The surface covered by this nanobody lies on BU274, an uncharacterized acyl-CoA thioester hydrolase from Buchnera aphidicola subsp. Acyrthosiphon pisum. It takes in the end of a helix, the loop that follows, part of a neighbouring strand and the C-terminal tail. All structures and binding effects described here were predicted by computer, and none was measured in an experiment.

Target sequence: MSEKNKLPKGIIVLKTLSMPENINANGDIFGGWIMSQMDLGGAILAKEISGGKVATVRVDSINFLKSVSVGDIVNCYANCIKIGKSSIKINVEIWIKKIYSKPLGQYYCAAEAIFIYVAINKTGQPRELLPMSII

Starting nanobody sequence: QVQLVESGGGLVQAGGSLRLSCAASGFTSSIHSMNWFRRAPGKEREFVAAIILSIGFKFYTDSVQGRFTISRDHAKNTVSLQMNSLRPEDTAVYYCAALRVIDDDPKSYWGQGTRVTVSA

Computed backbone of the complex, before any changes:
Amino acid sequence: MSEKNKLPKGIIVLKTLSMPENINANGDIFGGWIMSQMDLGGAILAKEISGGKVATVRVDSINFLKSVSVGDIVNCYANCIKIGKSSIKINVEIWIKKIYSKPLGQYYCAAEAIFIYVAINKTGQPRELLPMSII
Amino acid sequence: QVQLVESGGGLVQAGGSLRLSCAASGFTSSIHSMNWFRRAPGKEREFVAAIILSIGFKFYTDSVQGRFTISRDHAKNTVSLQMNSLRPEDTAVYYCAALRVIDDDPKSYWGQGTRVTVSA
Repeated sequence: MSEKNKLPKGIIVLKTLSMPENINANGDIFGGWIMSQMDLGGAILAKEISGGKVATVRVDSINFLKSVSVGDIVNCYANCIKIGKSSIKINVEIWIKKIYSKPLGQYYCAAEAIFIYVAINKTGQPRELLPMSII
Repeated sequence: QVQLVESGGGLVQAGGSLRLSCAASGFTSSIHSMNWFRRAPGKEREFVAAIILSIGFKFYTDSVQGRFTISRDHAKNTVSLQMNSLRPEDTAVYYCAALRVIDDDPKSYWGQGTRVTVSA
């Protein structure tokens, strides 16, 4: 799938910089750090929908589409695809704006994934997202 | 005292439109979401639509997607349900519900309902 003409889906939930502590020797950002930003960003949206605690249950897929260099803006976009009784399905995309690495000004999708969260109560048990039916 | 009051129900012919309103009062803390549920004769109450007030996200059950629109008044404690292209199977009592979530403890508050009848 070509990412050149793609536009971000959803809202920005996290904006940061790619920093040297998260790179390999070639200056590329480790995929694990990218994954952590995706989970953090998805959880932010999931918490807004839940109104409370959530837990990450599953990641259906992660596609690493392009490398990420040090010193660039990392924008995490999140879009809610579906809610279930307790579950929240979030599309998460990492978009990079090159402000340090060349070519400057380039904006592209570096990764995309589907994250599944569950709303949980005080004791860590799944809880319903919407009001229960009244008998 | 917490109150949710629905209005706007009535009799309408298939293909017609109705706009339901829900006014909420007496809440001492912010409402997380405003919701519409409905109960058709002989059936259990089912979810229709919701809006998460902090971020404006809207959710709809599949059978009403594209026909119904939930919206909030600027006053945040009033929500509407615009129902277009109504079908006889939309006949039900429609309930407004408010959800608060405090320390991960959800509490729901329900209105008395407003009847919608869609004639063939």

Residues are numbered sequentially along each chain, not by an antibody scheme. Each design was made from the best one so far, called the reference, and compared with it. The starting nanobody was the first reference.

The first design, L99Y in CDR3, scored level with the reference. Leucine had rested against target P131, while tyrosine spread across L129, L130 and P131 of the tail and hydrogen-bonded to the backbone of target E128. The added contacts brought no clear predicted gain, so leucine stayed.

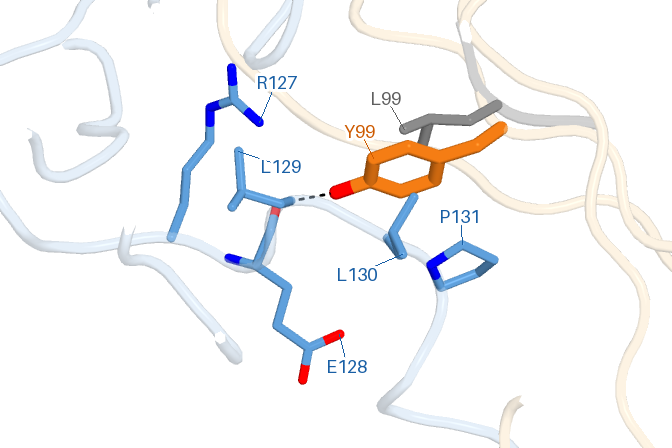
L99Y beside target R127 to P131, with the old side chain gray, the new one orange and target residues blue. Only one of the repeated predictions is pictured each time, with dashes for its possible hydrogen bonds; the discussion ignores those that don't recur across predictions.

With V101R, also in CDR3, predicted affinity decreased. Arginine kept valine's contact with target G51 and added hydrogen bonds to the backbone of target S50 and G51, but it brought a positive charge close to target R127. Repulsion may have outweighed the new bonds.

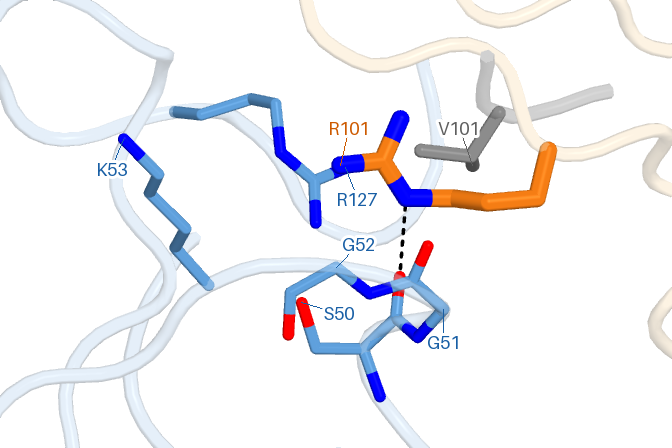
V101R with target S50 to K53 and R127.

H32K + F57W + S108W changed all three CDRs and came out behind in the prediction. The nanobody adopted a different pose. Its K32 exchanged histidine's hydrogen bond to the backbone of target I49 for a salt bridge with target E48. Binder W57 lay on target I11, V13 and I44 instead of L45 and C80, and position 108 moved from target P131 to L129 and L130. No single mutation could be blamed for the rearrangement.

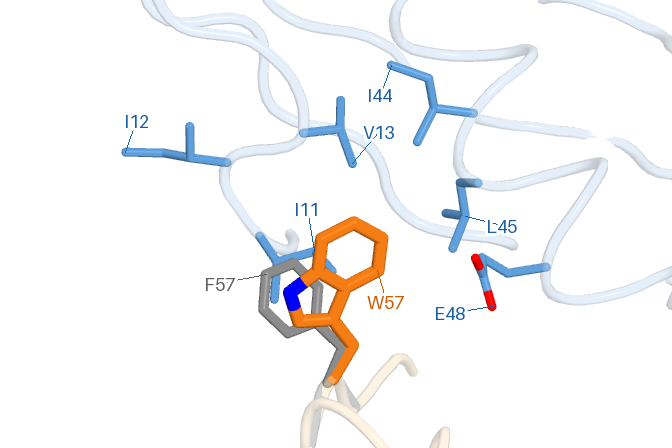
F57W with target I11 to V13, I44, L45 and E48, the old binder overlaid on the new pose.

Computed binding went down with I55H in CDR2. Isoleucine had packed against target E48, which histidine hardly reached. The pose shifted, and binder H32 lost its bond to the backbone of target I49. Glutamate has a nonpolar stem below its charged tip, which an aliphatic neighbour may cover better.

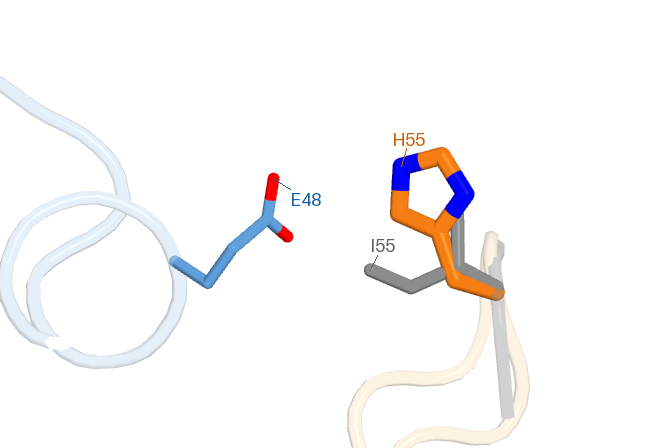
I55H beside target E48, the old binder overlaid on the new pose.

F59M, further along CDR2, scored below the reference. The phenylalanine ring had spanned target I49, C80 and I83, bridging helix and strand, whereas methionine reached only I83. A broad, rigid ring probably fills this hydrophobic patch better than a thin, flexible chain.

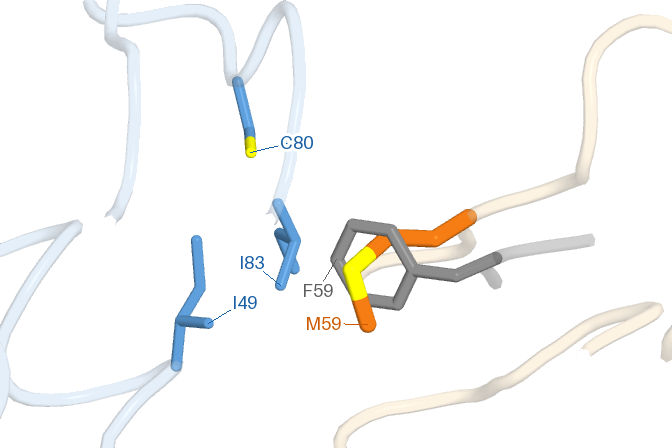
F59M with target I49, C80 and I83.

S54H in CDR2 increased predicted affinity. Serine had offered target E48 a hydrogen bond, and histidine kept that bond while also laying its ring against the glutamate. The extra packing plausibly accounted for the gain in this setting, and the design became the reference.

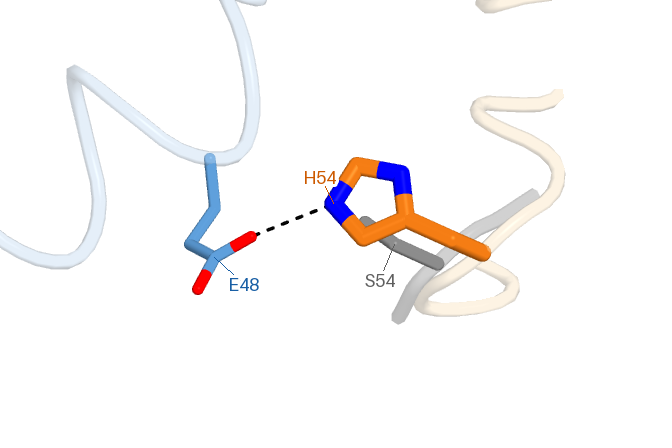
S54H beside target E48.

H32F + L99V + S108M, in CDR1 and CDR3, came out far behind in the prediction. No reliable binding pose emerged, so the new contacts were unknown. In the reference, binder H32 had bonded to the backbone of target I49, and binder L99 and S108 had both touched target P131. Phenylalanine's side chain cannot make that bond, which is one possible cause among the three changes.

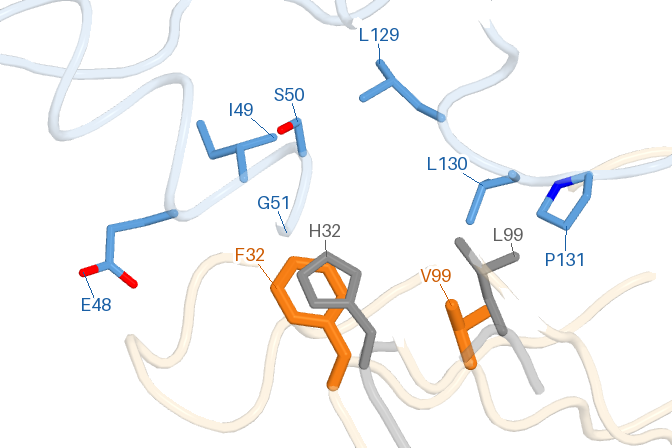
H32F and L99V with target E48 to G51 and L129 to P131.

For A50D + H54N + I55L + D103W, computed binding went down sharply, and the nanobody could not be placed with confidence. Three mutations fell in CDR2, where H54 and I55 had engaged target E48 and A50 had grazed target L130. In CDR3, D103 had only brushed target K122. Putting a carboxylate near a leucine could be costly, though this was not tested alone.

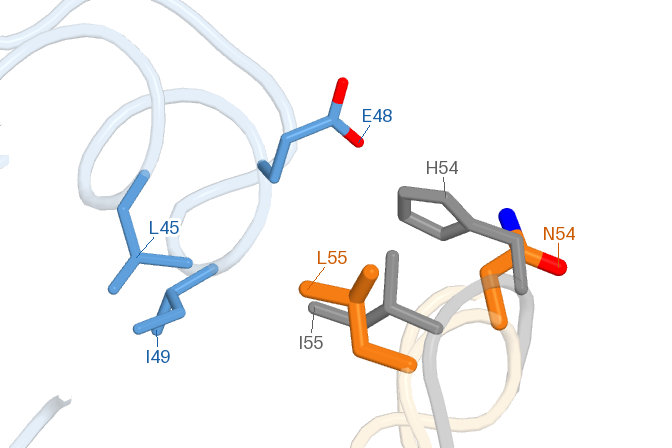
I55L and H54N with target L45, E48 and I49.

S108D in CDR3 left predicted affinity essentially unchanged. Aspartate retained the contact with target P131 and added hydrogen bonds to the side chain and backbone of target S133. Such bonds often just replace bonds to water, which may explain the tie. The mutation was not kept.

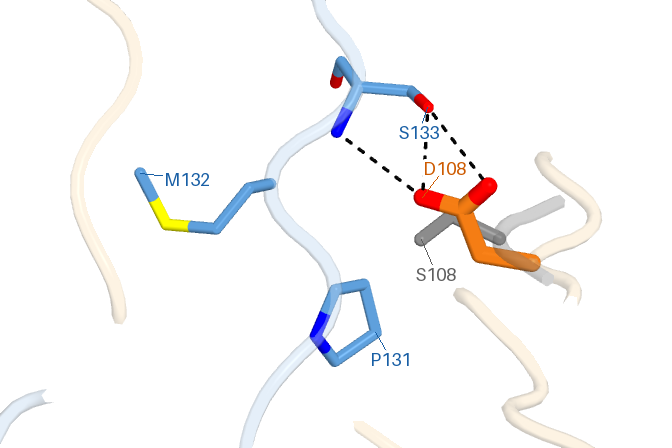
S108D with target P131, M132 and S133.

H32N + F57L + L99Y + S108T, spread over all three CDRs, came out ahead in the prediction. Binder N32 preserved the hydrogen bond to the backbone of target I49 without histidine's packing on target S50 and G51. Binder L57 touched target I49 and C80, where phenylalanine in the reference had touched L45 and I49. Binder Y99 again stretched along the tail and bonded to the backbone of target E128, while T108 stayed on target P131. Meanwhile, binder H54 lost its hold on target E48. Since L99Y alone had been neutral earlier, the gain could be assigned only to the set, and all four mutations entered the reference.

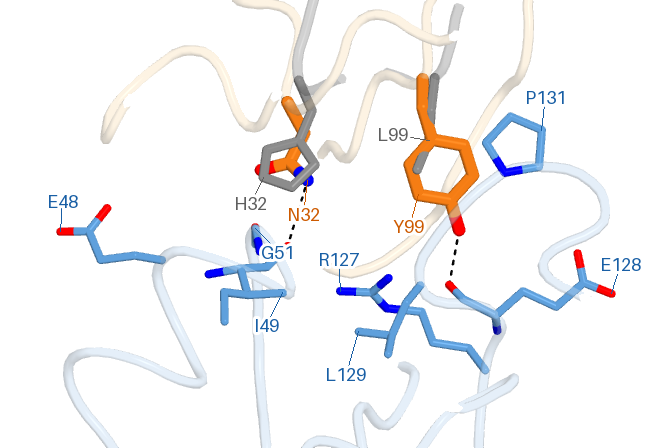
H32N and L99Y with target E48, I49, G51, R127 to L129 and P131.

The CDR1 reversion N32H scored about the same as this reference. Histidine regained its packing on target S50 and G51, and both residues bonded to the backbone of target I49. The shared hydrogen bond therefore seemed to matter more than the packing. Asparagine remained.

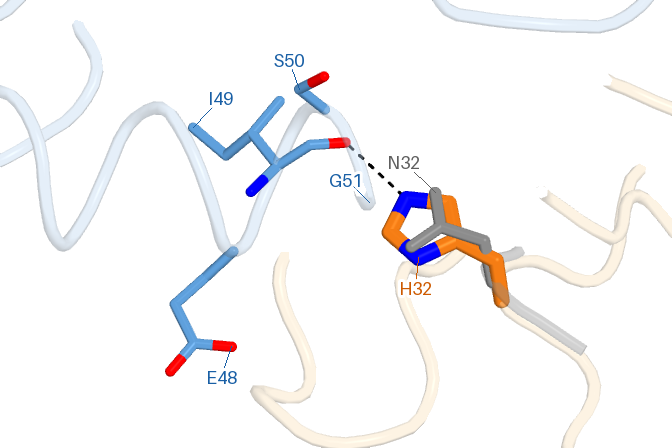
N32H with target E48 to G51.

Computed binding went up with H54S + K58T + R100V. Binder H54 had been left with only a glancing contact to target E48, and serine restored the hydrogen bond. Positions 58 in CDR2 and 100 in CDR3 had no lasting contact with the target before or after, although binder D104 gained a backbone hydrogen bond to target R127. The restored bond, the removal of two positive charges or a change in loop shape could each have helped. All three mutations were carried forward, showing that an earlier gain such as S54H can be worth revisiting once its surroundings change.

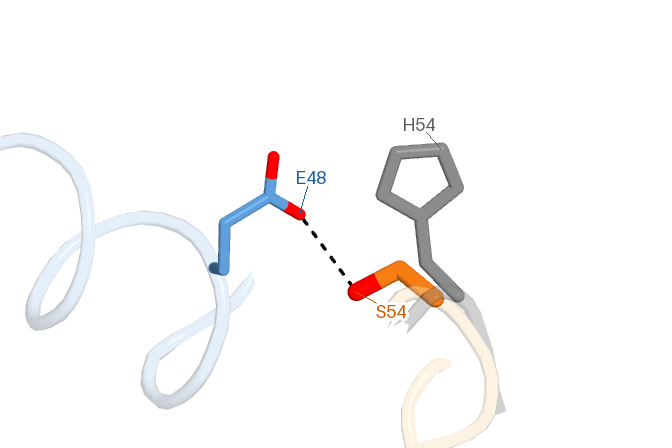
H54S beside target E48.

S29F + S33T + Y99L scored below the reference. In CDR1, position 29 stayed clear of the target and T33 settled against target L130. In CDR3, leucine lost tyrosine's bond to the backbone of target E128 and only skimmed L129 to P131 of the tail. That loss is a plausible cause, although the two residues had tied in the starting nanobody, so any advantage of tyrosine would depend on its neighbours.

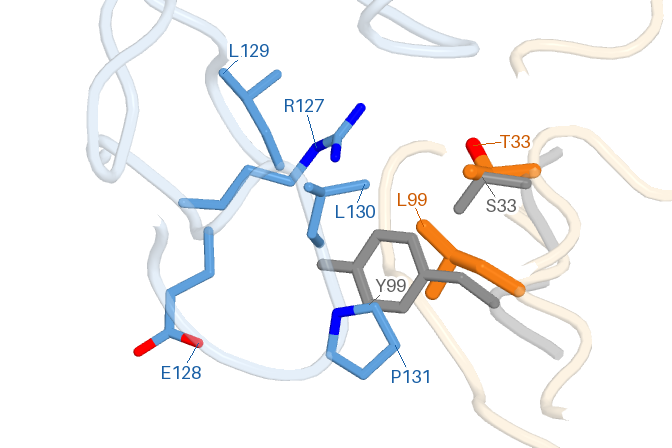
Y99L and S33T with target R127 to P131.

Predicted affinity decreased steeply with I52E + A97V + P106W + T108Y, and no trustworthy pose was found. In CDR2, I52 had lain against target I49, a hydrophobic partner ill suited to glutamate. In CDR3, larger side chains replaced A97 and T108 near target P131, and P106 on target R127. Either buried charge or crowding could have disrupted the fit.

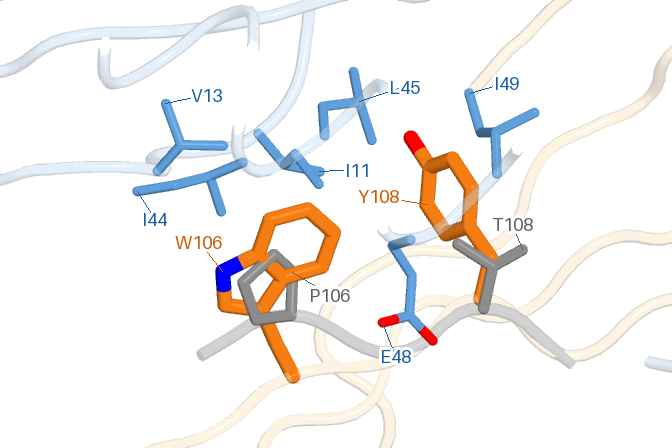
T108Y and P106W with target I11, V13, I44, L45, E48 and I49, the old binder overlaid on the new pose.

N32F + S33L + L57W + D103E scored far below the reference, again without a dependable pose. Binder N32 had bonded to the backbone of target I49 and G51, and binder L57 had fitted against target I49 and C80. The other two positions had been marginal, near target L130 and K122. Phenylalanine at 32 and tryptophan at 57 had each appeared in an earlier losing combination, making them suspects without proving the case.

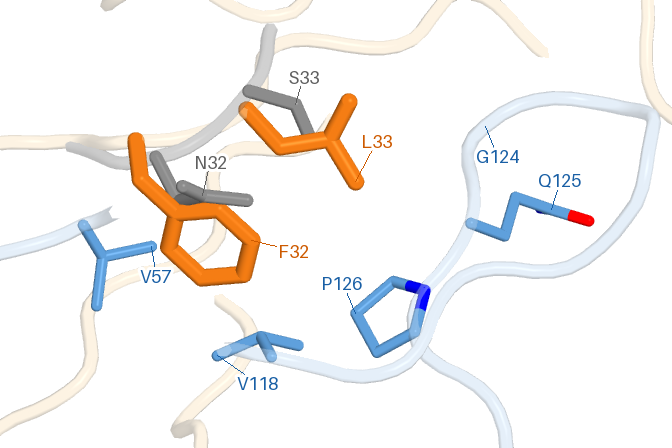
N32F and S33L with target V57, V118 and G124 to P126, the old binder overlaid on the new pose.

N32I + S54H + P106E, one mutation per CDR, came out far behind in the prediction. Isoleucine touched target G51 but lost asparagine's hydrogen bonds to the target backbone. Binder H54 bonded to and packed against target E48, as it had when it helped, and E106 lay on target R127, as proline had. This pointed tentatively to position 32, where a nonpolar side chain may leave the target's backbone groups without partners.

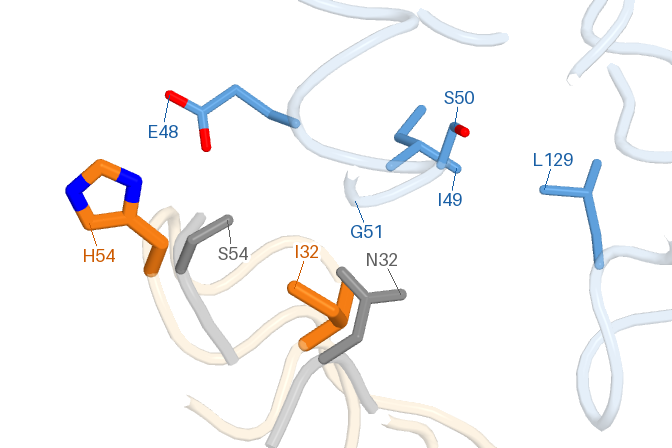
N32I and S54H with target E48 to G51 and L129.

With L57I + F59M + Y99V + D104E, computed binding went down. Both CDR2 positions lost target C80, although M59 picked up target L130. In CDR3, valine kept only target P131 from tyrosine's stretch of tail, and E104 touched more of the surface but lacked aspartate's salt bridge to target K53. F59M had already been unfavorable alone, while the other contributions could not be separated.

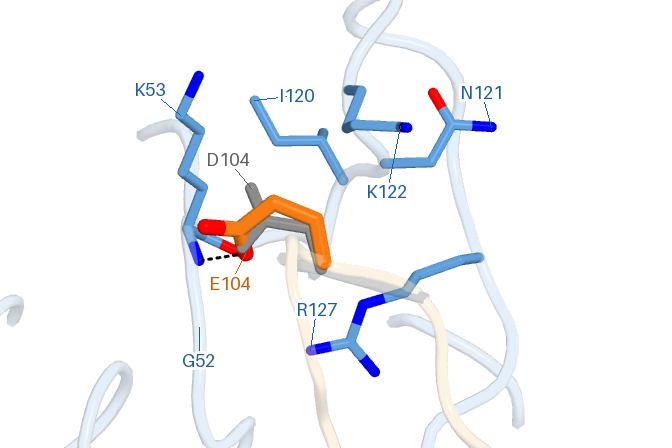
D104E with target G52, K53, I120 to K122 and R127.

P106G in CDR3 scored above the reference and replaced it. Proline had packed against target R127, and glycine gave up nearly all of that contact, but binder Y99 gained a hydrogen bond to the same arginine. Removing the rigid ring may have let the loop or the arginine settle differently, so that a smaller residue helped through a neighbour.

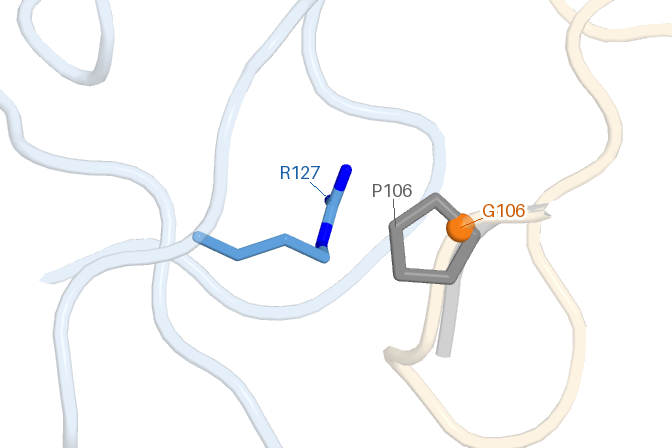
P106G beside target R127.

N35F + F59I + T108W, touching each CDR, produced a large decrease in predicted affinity. Binder position 35 switched from target P131 to L130, and I59 held target I83 but lost C80, which binder L57 also released. Binder W108 covered target L129 to P131 and I134, where threonine had met only P131. Added bulk along the tail may have pried CDR2 from its patch, compounding the loss of the ring at 59.

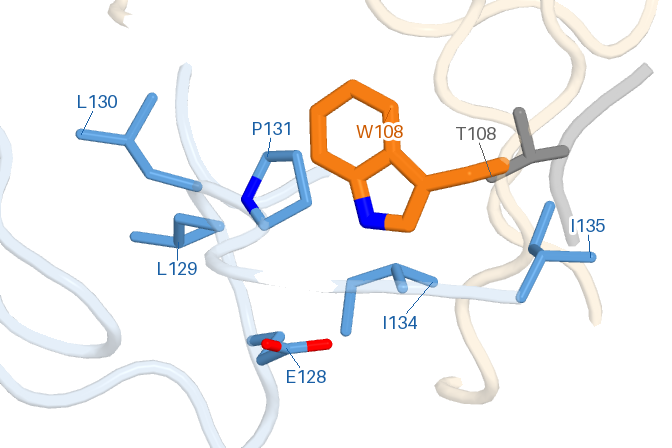
T108W with target E128 to P131, I134 and I135.

The best design overall was the reference established by P106G. It differed from the starting nanobody by H32N + F57L + K58T + L99Y + R100V + P106G + S108T and came out far ahead of it in the prediction, with a confidently modelled interface.

Final nanobody sequence: QVQLVESGGGLVQAGGSLRLSCAASGFTSSINSMNWFRRAPGKEREFVAAIILSIGLTFYTDSVQGRFTISRDHAKNTVSLQMNSLRPEDTAVYYCAAYVVIDDDGKTYWGQGTRVTVSA

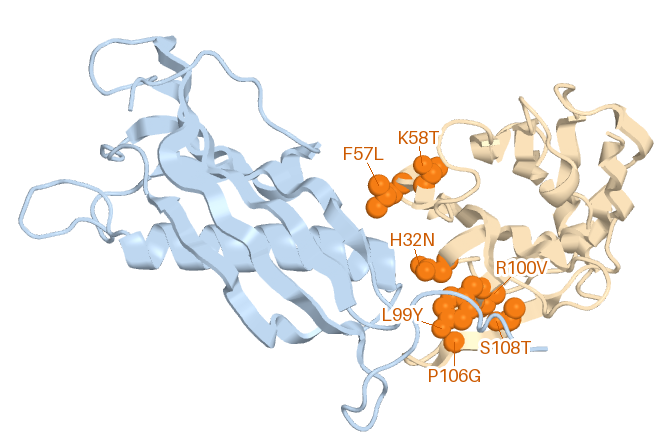
The final complex, with the target pale blue, the binder pale orange and side chains that differ from the start as orange spheres.

Against this target, the predictions favor polar contacts at the helix end beside hydrophobic cover of the helix and strand. Binder position 32 did best with a hydrogen-bonding side chain, asparagine or histidine, for the backbone of target I49. Target E48 was well served by a hydrogen-bond donor at 54 and isoleucine at 55. The patch of target I49, C80 and I83 suited binder I52, L57 and F59, with the most direct evidence for the ring at 59.

Along the tail, the predictions favor binder Y99, in its final surroundings, lying across target R127 to P131. Binder N35, a small residue at 108 and framework F37 and W110 surrounded target P131, while binder F47 and A50 met target L130. Binder D104 supplied a salt bridge to target K53, and glycine was preferred to proline at 106.

The predictions argue against arginine at 101 near target R127, histidine at 55 and methionine at 59. Less certainly, because these changes came only in combinations, they also disfavor nonpolar residues at 32, tryptophan at 57, acidic residues at 50 or 52, and bulky side chains at 108.